Tuning an antibody against ribosomal protein uL18

The starting design is an antibody Fv that lies across the beta strands and neighbouring loops of uL18, a large ribosomal subunit protein from the Microgenomates group. Nothing here has been tested at the bench: the structures and the effects on binding are all computed.

Target sequence: MKNKTLLKHSRRQKRVRAKILGKTELPRMTVYRSNKHVYVQVIDDKKSHTIASSSDVVVKGTKMTNIEKATKVGEDIAKKLQEKKIKQVVFDRSGYAYGGRVKALAEAARSAGIII

Starting design: VH: QVQLVQSGAEVKKPGASVKVSCKASGYTSTNYIIHWVRQAPGQGLEWMGRIIVVIDDKKYAPRLQDRVTMTRDTSTSTVYMELSSLRSEDTAVYYCARPVMVQDILYWGQGTTVTVSS VL: DVVMTQSPLSLPVTLGQPASISCKSSQSLENPSGFIYLHWFQQRPGQSPRRLIYKVSNRSSGVPDRFSGSGSGTDFTLKISRVEAEDVGVYYCMQISVGSATFGQGTRLEIK

Computed backbone of the complex, before any changes:
Amino acid sequence: MKNKTLLKHSRRQKRVRAKILGKTELPRMTVYRSNKHVYVQVIDDKKSHTIASSSDVVVKGTKMTNIEKATKVGEDIAKKLQEKKIKQVVFDRSGYAYGGRVKALAEAARSAGIII
Amino acid sequence: QVQLVQSGAEVKKPGASVKVSCKASGYTSTNYIIHWVRQAPGQGLEWMGRIIVVIDDKKYAPRLQDRVTMTRDTSTSTVYMELSSLRSEDTAVYYCARPVMVQDILYWGQGTTVTVSS
Amino acid sequence: DVVMTQSPLSLPVTLGQPASISCKSSQSLENPSGFIYLHWFQQRPGQSPRRLIYKVSNRSSGVPDRFSGSGSGTDFTLKISRVEAEDVGVYYCMQISVGSATFGQGTRLEIK
Repeated sequence: MKNKTLLKHSRRQKRVRAKILGKTELPRMTVYRSNKHVYVQVIDDKKSHTIASSSDVVVKGTKMTNIEKATKVGEDIAKKLQEKKIKQVVFDRSGYAYGGRVKALAEAARSAGIII
Repeated sequence: QVQLVQSGAEVKKPGASVKVSCKASGYTSTNYIIHWVRQAPGQGLEWMGRIIVVIDDKKYAPRLQDRVTMTRDTSTSTVYMELSSLRSEDTAVYYCARPVMVQDILYWGQGTTVTVSS
Repeated sequence: DVVMTQSPLSLPVTLGQPASISCKSSQSLENPSGFIYLHWFQQRPGQSPRRLIYKVSNRSSGVPDRFSGSGSGTDFTLKISRVEAEDVGVYYCMQISVGSATFGQGTRLEIK
């Protein structure tokens, strides 16, 4: 009983460390925020290629708040990443504080299963 | 193959305006950003600003923000840079450039020479 | 605005010898997420600029391995291990980590 618990904890720690150490070329999720809009890209830097992108343009003119729009953008980018079988990204919040729309976007992607 | 094709050379008088176009061709993506960079004769590169086309979001260099306007025409995949109240110091080659992401510049147009002379 | 200062501004080099170009910023270029958007461009005579190095140390596709970038904080370096005739041109560093994008003044590389 106690040995199984210790072994399970050790295996979890090993898996987390292996992911970090072995995933130095993870896709980079970068966010840009203006007064009106949010825009997110997931980049393969080595190939100079955008893997996926999303923005709140499709939700303009609705009764949604900017936070609710950012949440939808986070859900959309997560769906696109899952379709490409990408489970983990490194998040670049650029020069923005982690809060408001930036946080809403990132938390929505995380809630949808993307490891950030 | 990614190509940015700019409009042709212009000669302008002081006080006039110039509008330079940049057409993105050879692309399969509709989602892009355009930077504008200029270079006076014998001088270095000066960043003028950029537009995130899909959301129509613009940022201009503080030195130029009162005189520069960037616009888009998504139906023709063309971005425009307009510089007003021209001075002789505005004589330069004007480049459009496309990054993969906002914090980069990767693909450059051929340049557009703008000459401002009396 | 972040001021980018290159040295030297003129760099005569003998073919086959190394070259080194310094680029210093007026403030740290590390953003809150730990990324540094410091890039190097080459402009050959009569041509548009092209990107050589992105994010401090990453070579762009098609750039020979004799080019390398390094640095952190405010101090950055572009090195050419063995200069070739095709390397003649002007080299610019650029930051786009903080505020408006800004370029260094350029370093003109010439063959002695």

Antibody residues are marked HC (heavy chain) or LC (light chain) and numbered sequentially along each chain, rather than by an antibody scheme. Unmarked residues belong to the target.

The heavy chain's CDR-H2 loop covers two target tyrosines, Y32 and Y39, while CDR-H3 runs along the strand carrying Q41 and I43. The light chain's CDR-L1 gathers around R28 and D92, and LC K55 forms a salt bridge with D45. Each variant is made from, and compared with, the best design so far, called the working design.

1. What does HC V54→F do to a CDR-H2 position that rests against Y39? The mutation is predicted to be neutral, so the valine stays. The phenylalanine lies against S55 and V57 instead, apparently trading one contact patch for another of similar worth.

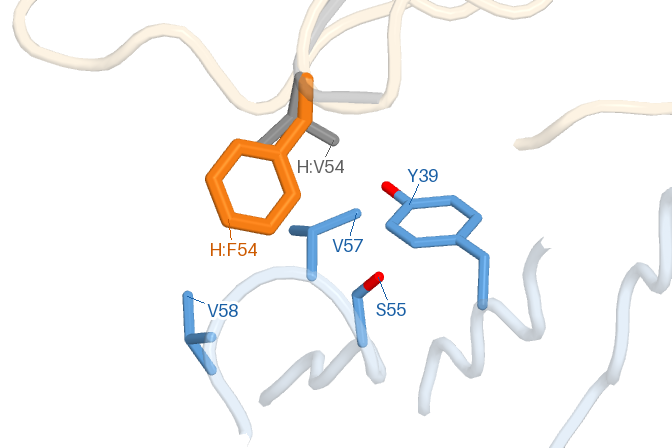
HC V54→F near Y39, S55 and V57, with the old side chain in gray, the new one in orange and target residues in blue. Dashes in these pictures mark polar contacts in a single prediction; the text counts only contacts that most of the models share.

2. How does LC Y37→R fare, given that the tyrosine hydrogen-bonds to both R28 and D92? Computed binding goes down sharply, and the variant is dropped. It has no reliably modelled pose. Arginine could in principle pair with D92, but it may be repelled by R28, and it gives up the ring that sat against D92.

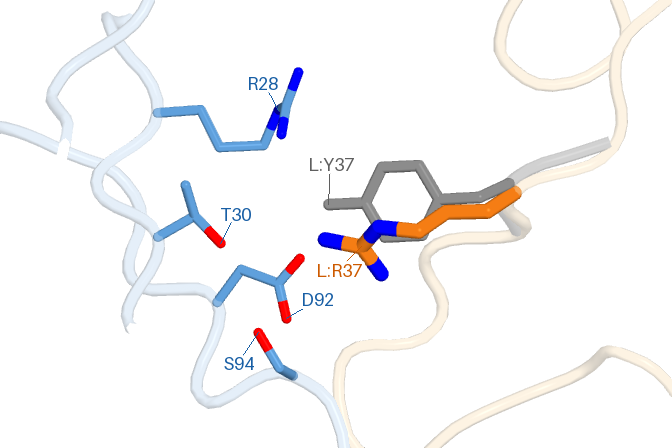
LC Y37→R, overlaid on the earlier pose beside R28, T30, D92 and S94.

3. What happens when LC N31→L replaces another hydrogen-bond partner of D92? The variant is a poorer predicted binder and is set aside. Its placement is uncertain, but leucine's side chain cannot form hydrogen bonds, so D92 probably loses a partner.

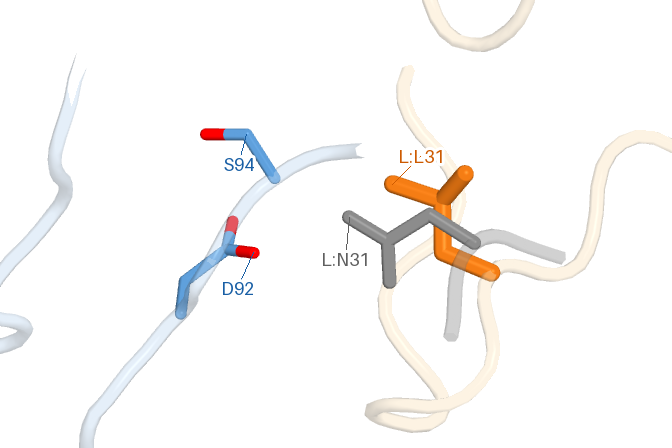
LC N31→L, overlaid on the earlier pose beside D92 and S94.

4. Does HC Q103→T, which shortens a side chain hydrogen-bonded to S94, change the picture? Computed binding holds about level, and the glutamine is retained. Threonine makes no lasting target contact. Meanwhile LC E30 gains a salt bridge to R17, LC F35 exchanges V90 for I20, and LC Y37 loses its packing against D92. These gains and losses may cancel.

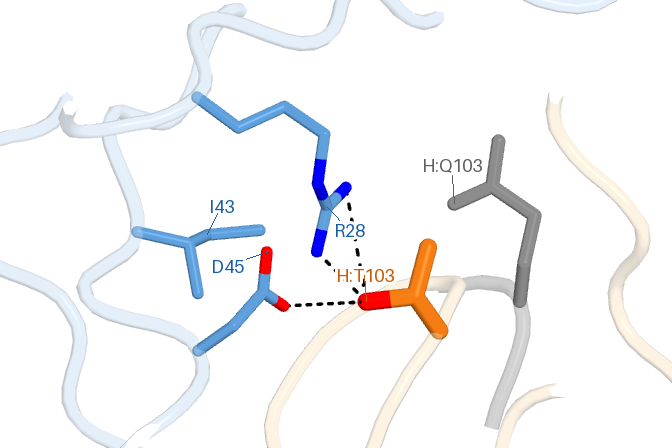
HC Q103→T with R28, I43 and D45.

5. What comes of HC I55→S, where the isoleucine nestles among Y32, H37 and V57? It is predicted to be deleterious and is not kept. Serine still reaches H37 and V57, but both it and HC D57 lose contact with Y32. New contacts from HC V102 to Y32 and Y39 apparently do not make up for this.

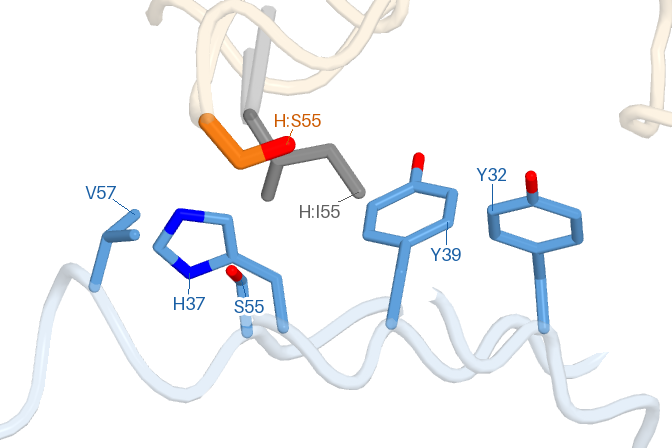
HC I55→S among Y32, H37, Y39 and V57.

6. How does LC S33→W play out at a serine that touches D92 and hydrogen-bonds to the backbone of R93? Computed binding goes down, so the serine remains. No dependable pose emerges, though a likely cost is the loss of the small hydroxyl group that reached the target's backbone.

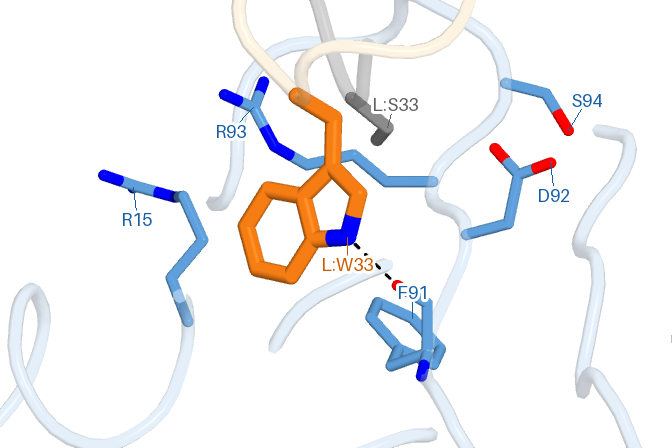
LC S33→W with R15, F91, D92, R93 and S94.

7. What about LC V98→P, at a CDR-L3 position with no consistent target contact? This variant is a better predicted binder and becomes the working design. The proline settles against Y32, while HC M101 loses its contact with R28. Proline rings stack well on aromatic side chains, which may explain the gain, and a stiffer loop could also help.

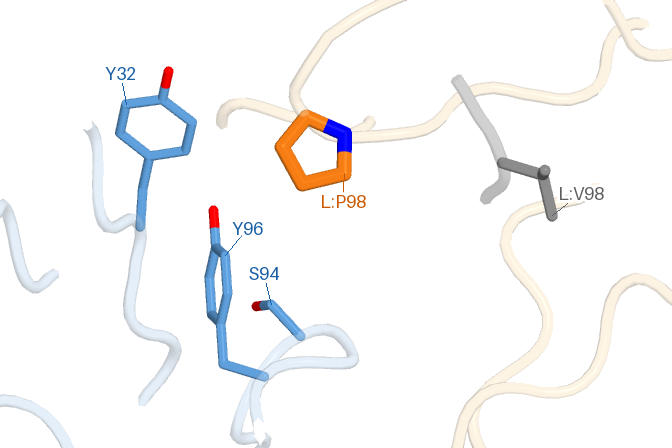
LC V98→P beside Y32, S94 and Y96.

8. What follows from HC I52→Y/HC M101→N, where the isoleucine touches Y32 and Y39 and the methionine touches T30 and I43? Computed binding falls steeply, and neither mutation is kept. The new tyrosine still meets Y32 and Y39, the asparagine keeps only I43, and HC Q103 gains a hydrogen bond to T30. Crowding among the tyrosines or a polar amide against I43 could be responsible, but the two effects cannot be separated.

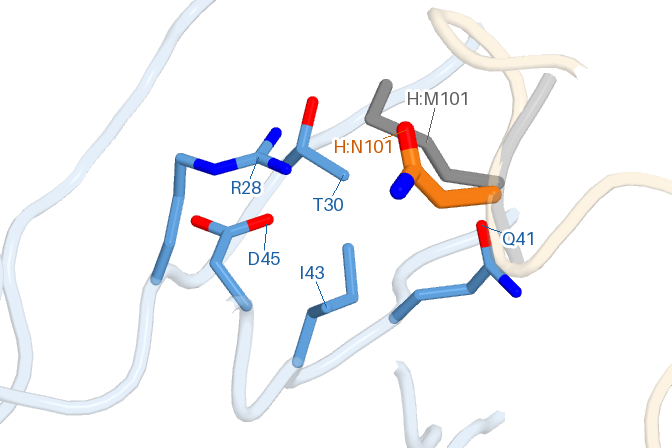
HC M101→N with R28, T30, Q41 and I43.

9. What is the effect of HC N31→D, at an asparagine that only grazes Y39 in the working design? The mutation is predicted to be beneficial and is carried forward. Aspartate hydrogen-bonds to Y39 and S53, as the asparagine did in the starting design, and the backbone of HC V102 gains a bond to Q41. A charged carboxylate is plausibly a better acceptor for the two hydroxyl groups.

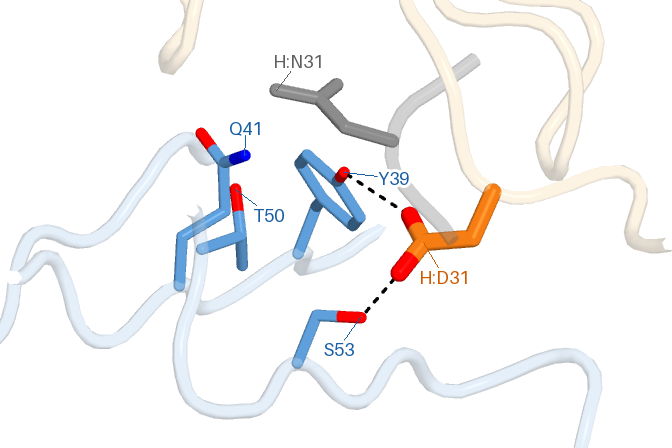
HC N31→D with Y39, Q41, T50 and S53.

10. How does HC D31→S compare, with serine replacing the aspartate bonded to Y39 and S53? It is a poorer predicted binder, so the aspartate stays. Serine has no stable contact with the target, and the bond from HC V102 to Q41 disappears. The side chain is probably too short to bridge the two hydroxyls.

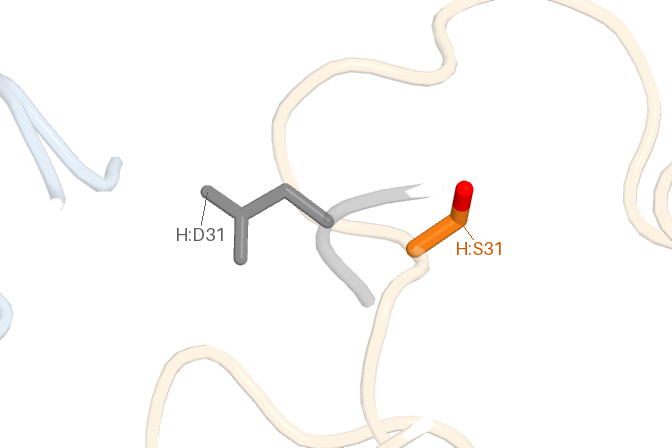
A close view of HC D31→S.

11. What does HC V100→I do, where the valine lies against I43, S48 and H49 and its backbone bonds to Q41 and T50? Computed binding is essentially unchanged, and the working design keeps valine. Isoleucine makes all the same contacts, suggesting that its extra carbon adds little.

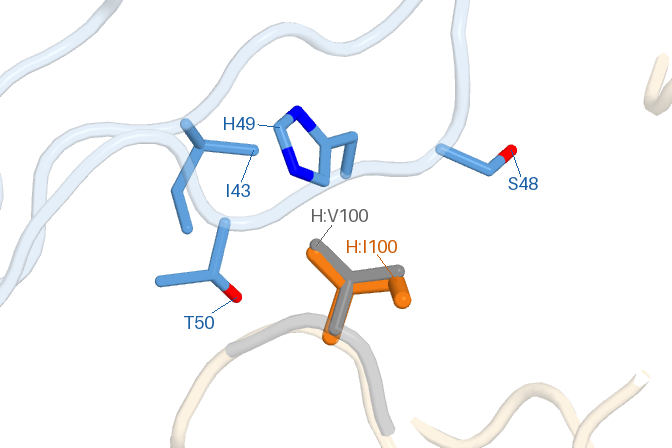
HC V100→I against I43, S48, H49 and T50.

12. What results from HC I52→L/HC V54→A, when both old residues touch Y39 and the isoleucine also touches Y32? The pair is predicted to be deleterious and is discarded. The new side chains keep those partners, but HC V102 loses its backbone bond to Q41. A looser fit over the tyrosines is possible, though neither mutation can be singled out.

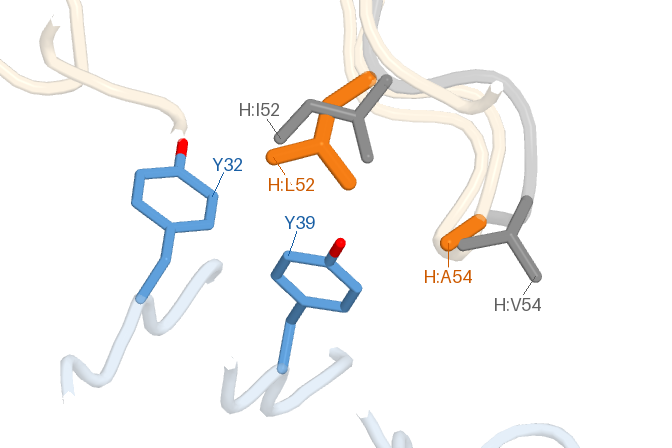
HC I52→L/HC V54→A beside Y32 and Y39.

13. How does HC M101→L fare in the methionine's place against T30 and I43? Computed binding drops, leaving the working design as it is. Leucine keeps both contacts and adds Q41, so the contacts alone do not explain the result. Its branched shape may fit awkwardly against the strands.

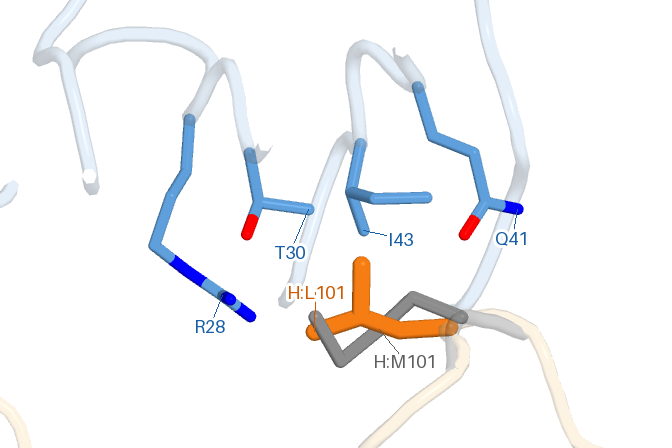
HC M101→L with R28, T30, Q41 and I43.

14. What happens with LC S33→W/LC F35→K, which replaces the serine bonded to R93 and a phenylalanine lying on R28, V90 and D92? The variant is a far poorer predicted binder and is rejected. Tryptophan touches D92 and R93 without the backbone bond, and lysine merely brushes L21. LC N31, LC P32 and LC Y37 lose contacts too, suggesting that much of CDR-L1 is unsettled. The tryptophan was already unfavorable alone in an earlier design, and exchanging a ring for a positive charge near R28 probably adds to the cost.

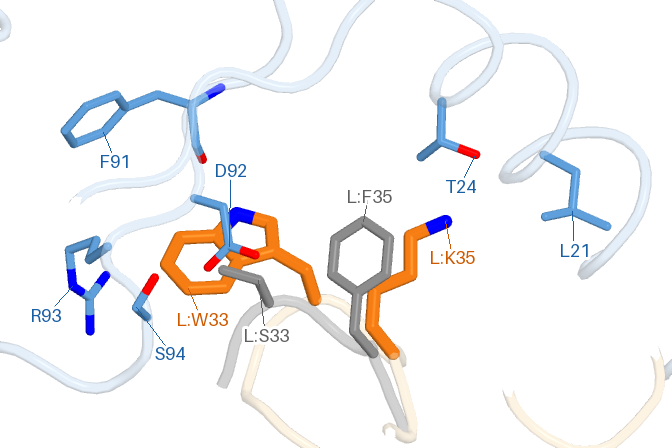
LC S33→W/LC F35→K with L21, T24, D92 and R93.

15. What does HC D31→M do in place of the aspartate that bridges Y39 and S53? It is predicted to be strongly deleterious, and the aspartate is kept. Methionine leans on Y39 but makes neither hydrogen bond, which suggests that this site rewards polar pairing over hydrophobic contact.

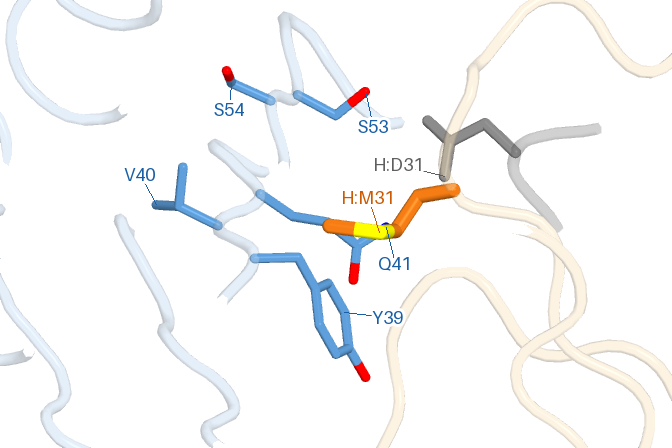
HC D31→M near Y39, Q41 and S53.

16. What comes of HC M101→G/LC S60→D, where the methionine rests on T30 and I43 and the serine has no regular target contact? Computed binding goes up, and both mutations join the working design. Glycine only skims Q41 and I43, and the aspartate scarcely reaches S48. LC Y37 replaces LC K55 in packing against R28, while HC D104 comes near the like-charged D45. These contacts offer no clear explanation. Removing the methionine side chain may let the interface settle, but neither mutation is tried alone.

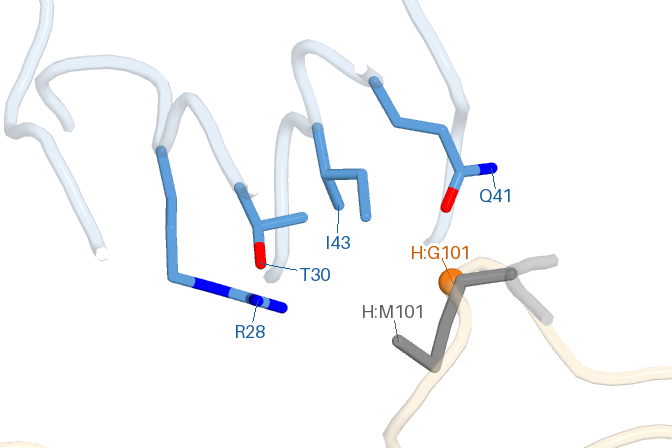
HC M101→G with R28, T30, Q41 and I43.

The best design overall carries HC N31→D/HC M101→G/LC S60→D/LC V98→P. It is a far better predicted binder than the starting design, and its interface is modelled with confidence.

Final design: VH: QVQLVQSGAEVKKPGASVKVSCKASGYTSTDYIIHWVRQAPGQGLEWMGRIIVVIDDKKYAPRLQDRVTMTRDTSTSTVYMELSSLRSEDTAVYYCARPVGVQDILYWGQGTTVTVSS VL: DVVMTQSPLSLPVTLGQPASISCKSSQSLENPSGFIYLHWFQQRPGQSPRRLIYKVSNRDSGVPDRFSGSGSGTDFTLKISRVEAEDVGVYYCMQISPGSATFGQGTRLEIK

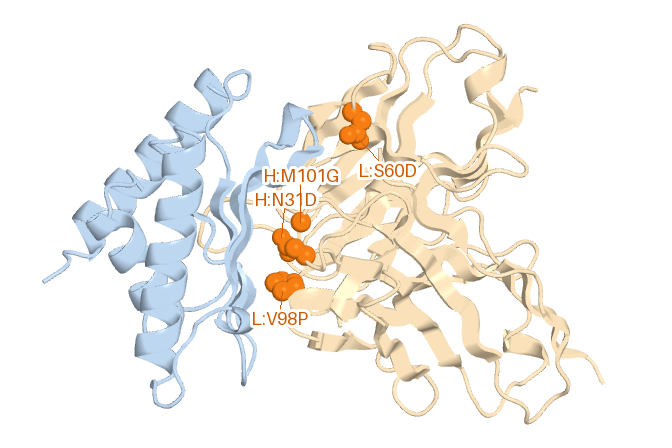
The final complex, with the target in pale blue, the antibody in pale orange and side chains that differ from the start as orange spheres.

Around Y32 and Y39, the predictions favor hydrophobic cover from isoleucines at HC 52 and HC 55 and a proline at LC 98, with aspartate at HC 31 accepting hydrogen bonds from Y39 and S53. HC 54 tolerates valine or phenylalanine. In CDR-H3, the backbones of HC 100 and HC 102 bond to Q41, and valine or isoleucine serves at HC 100. Glycine at HC 101 is favored in combination with aspartate at LC 60.

Around R28 and D92, the predictions favor the original CDR-L1: small hydrogen-bonding side chains at LC 31 and LC 33, phenylalanine at LC 35 and tyrosine at LC 37. They argue against adding positive charge near R28, swapping those small polar residues for hydrophobic ones, or placing serine or methionine at HC 31, serine at HC 55 or leucine at HC 101.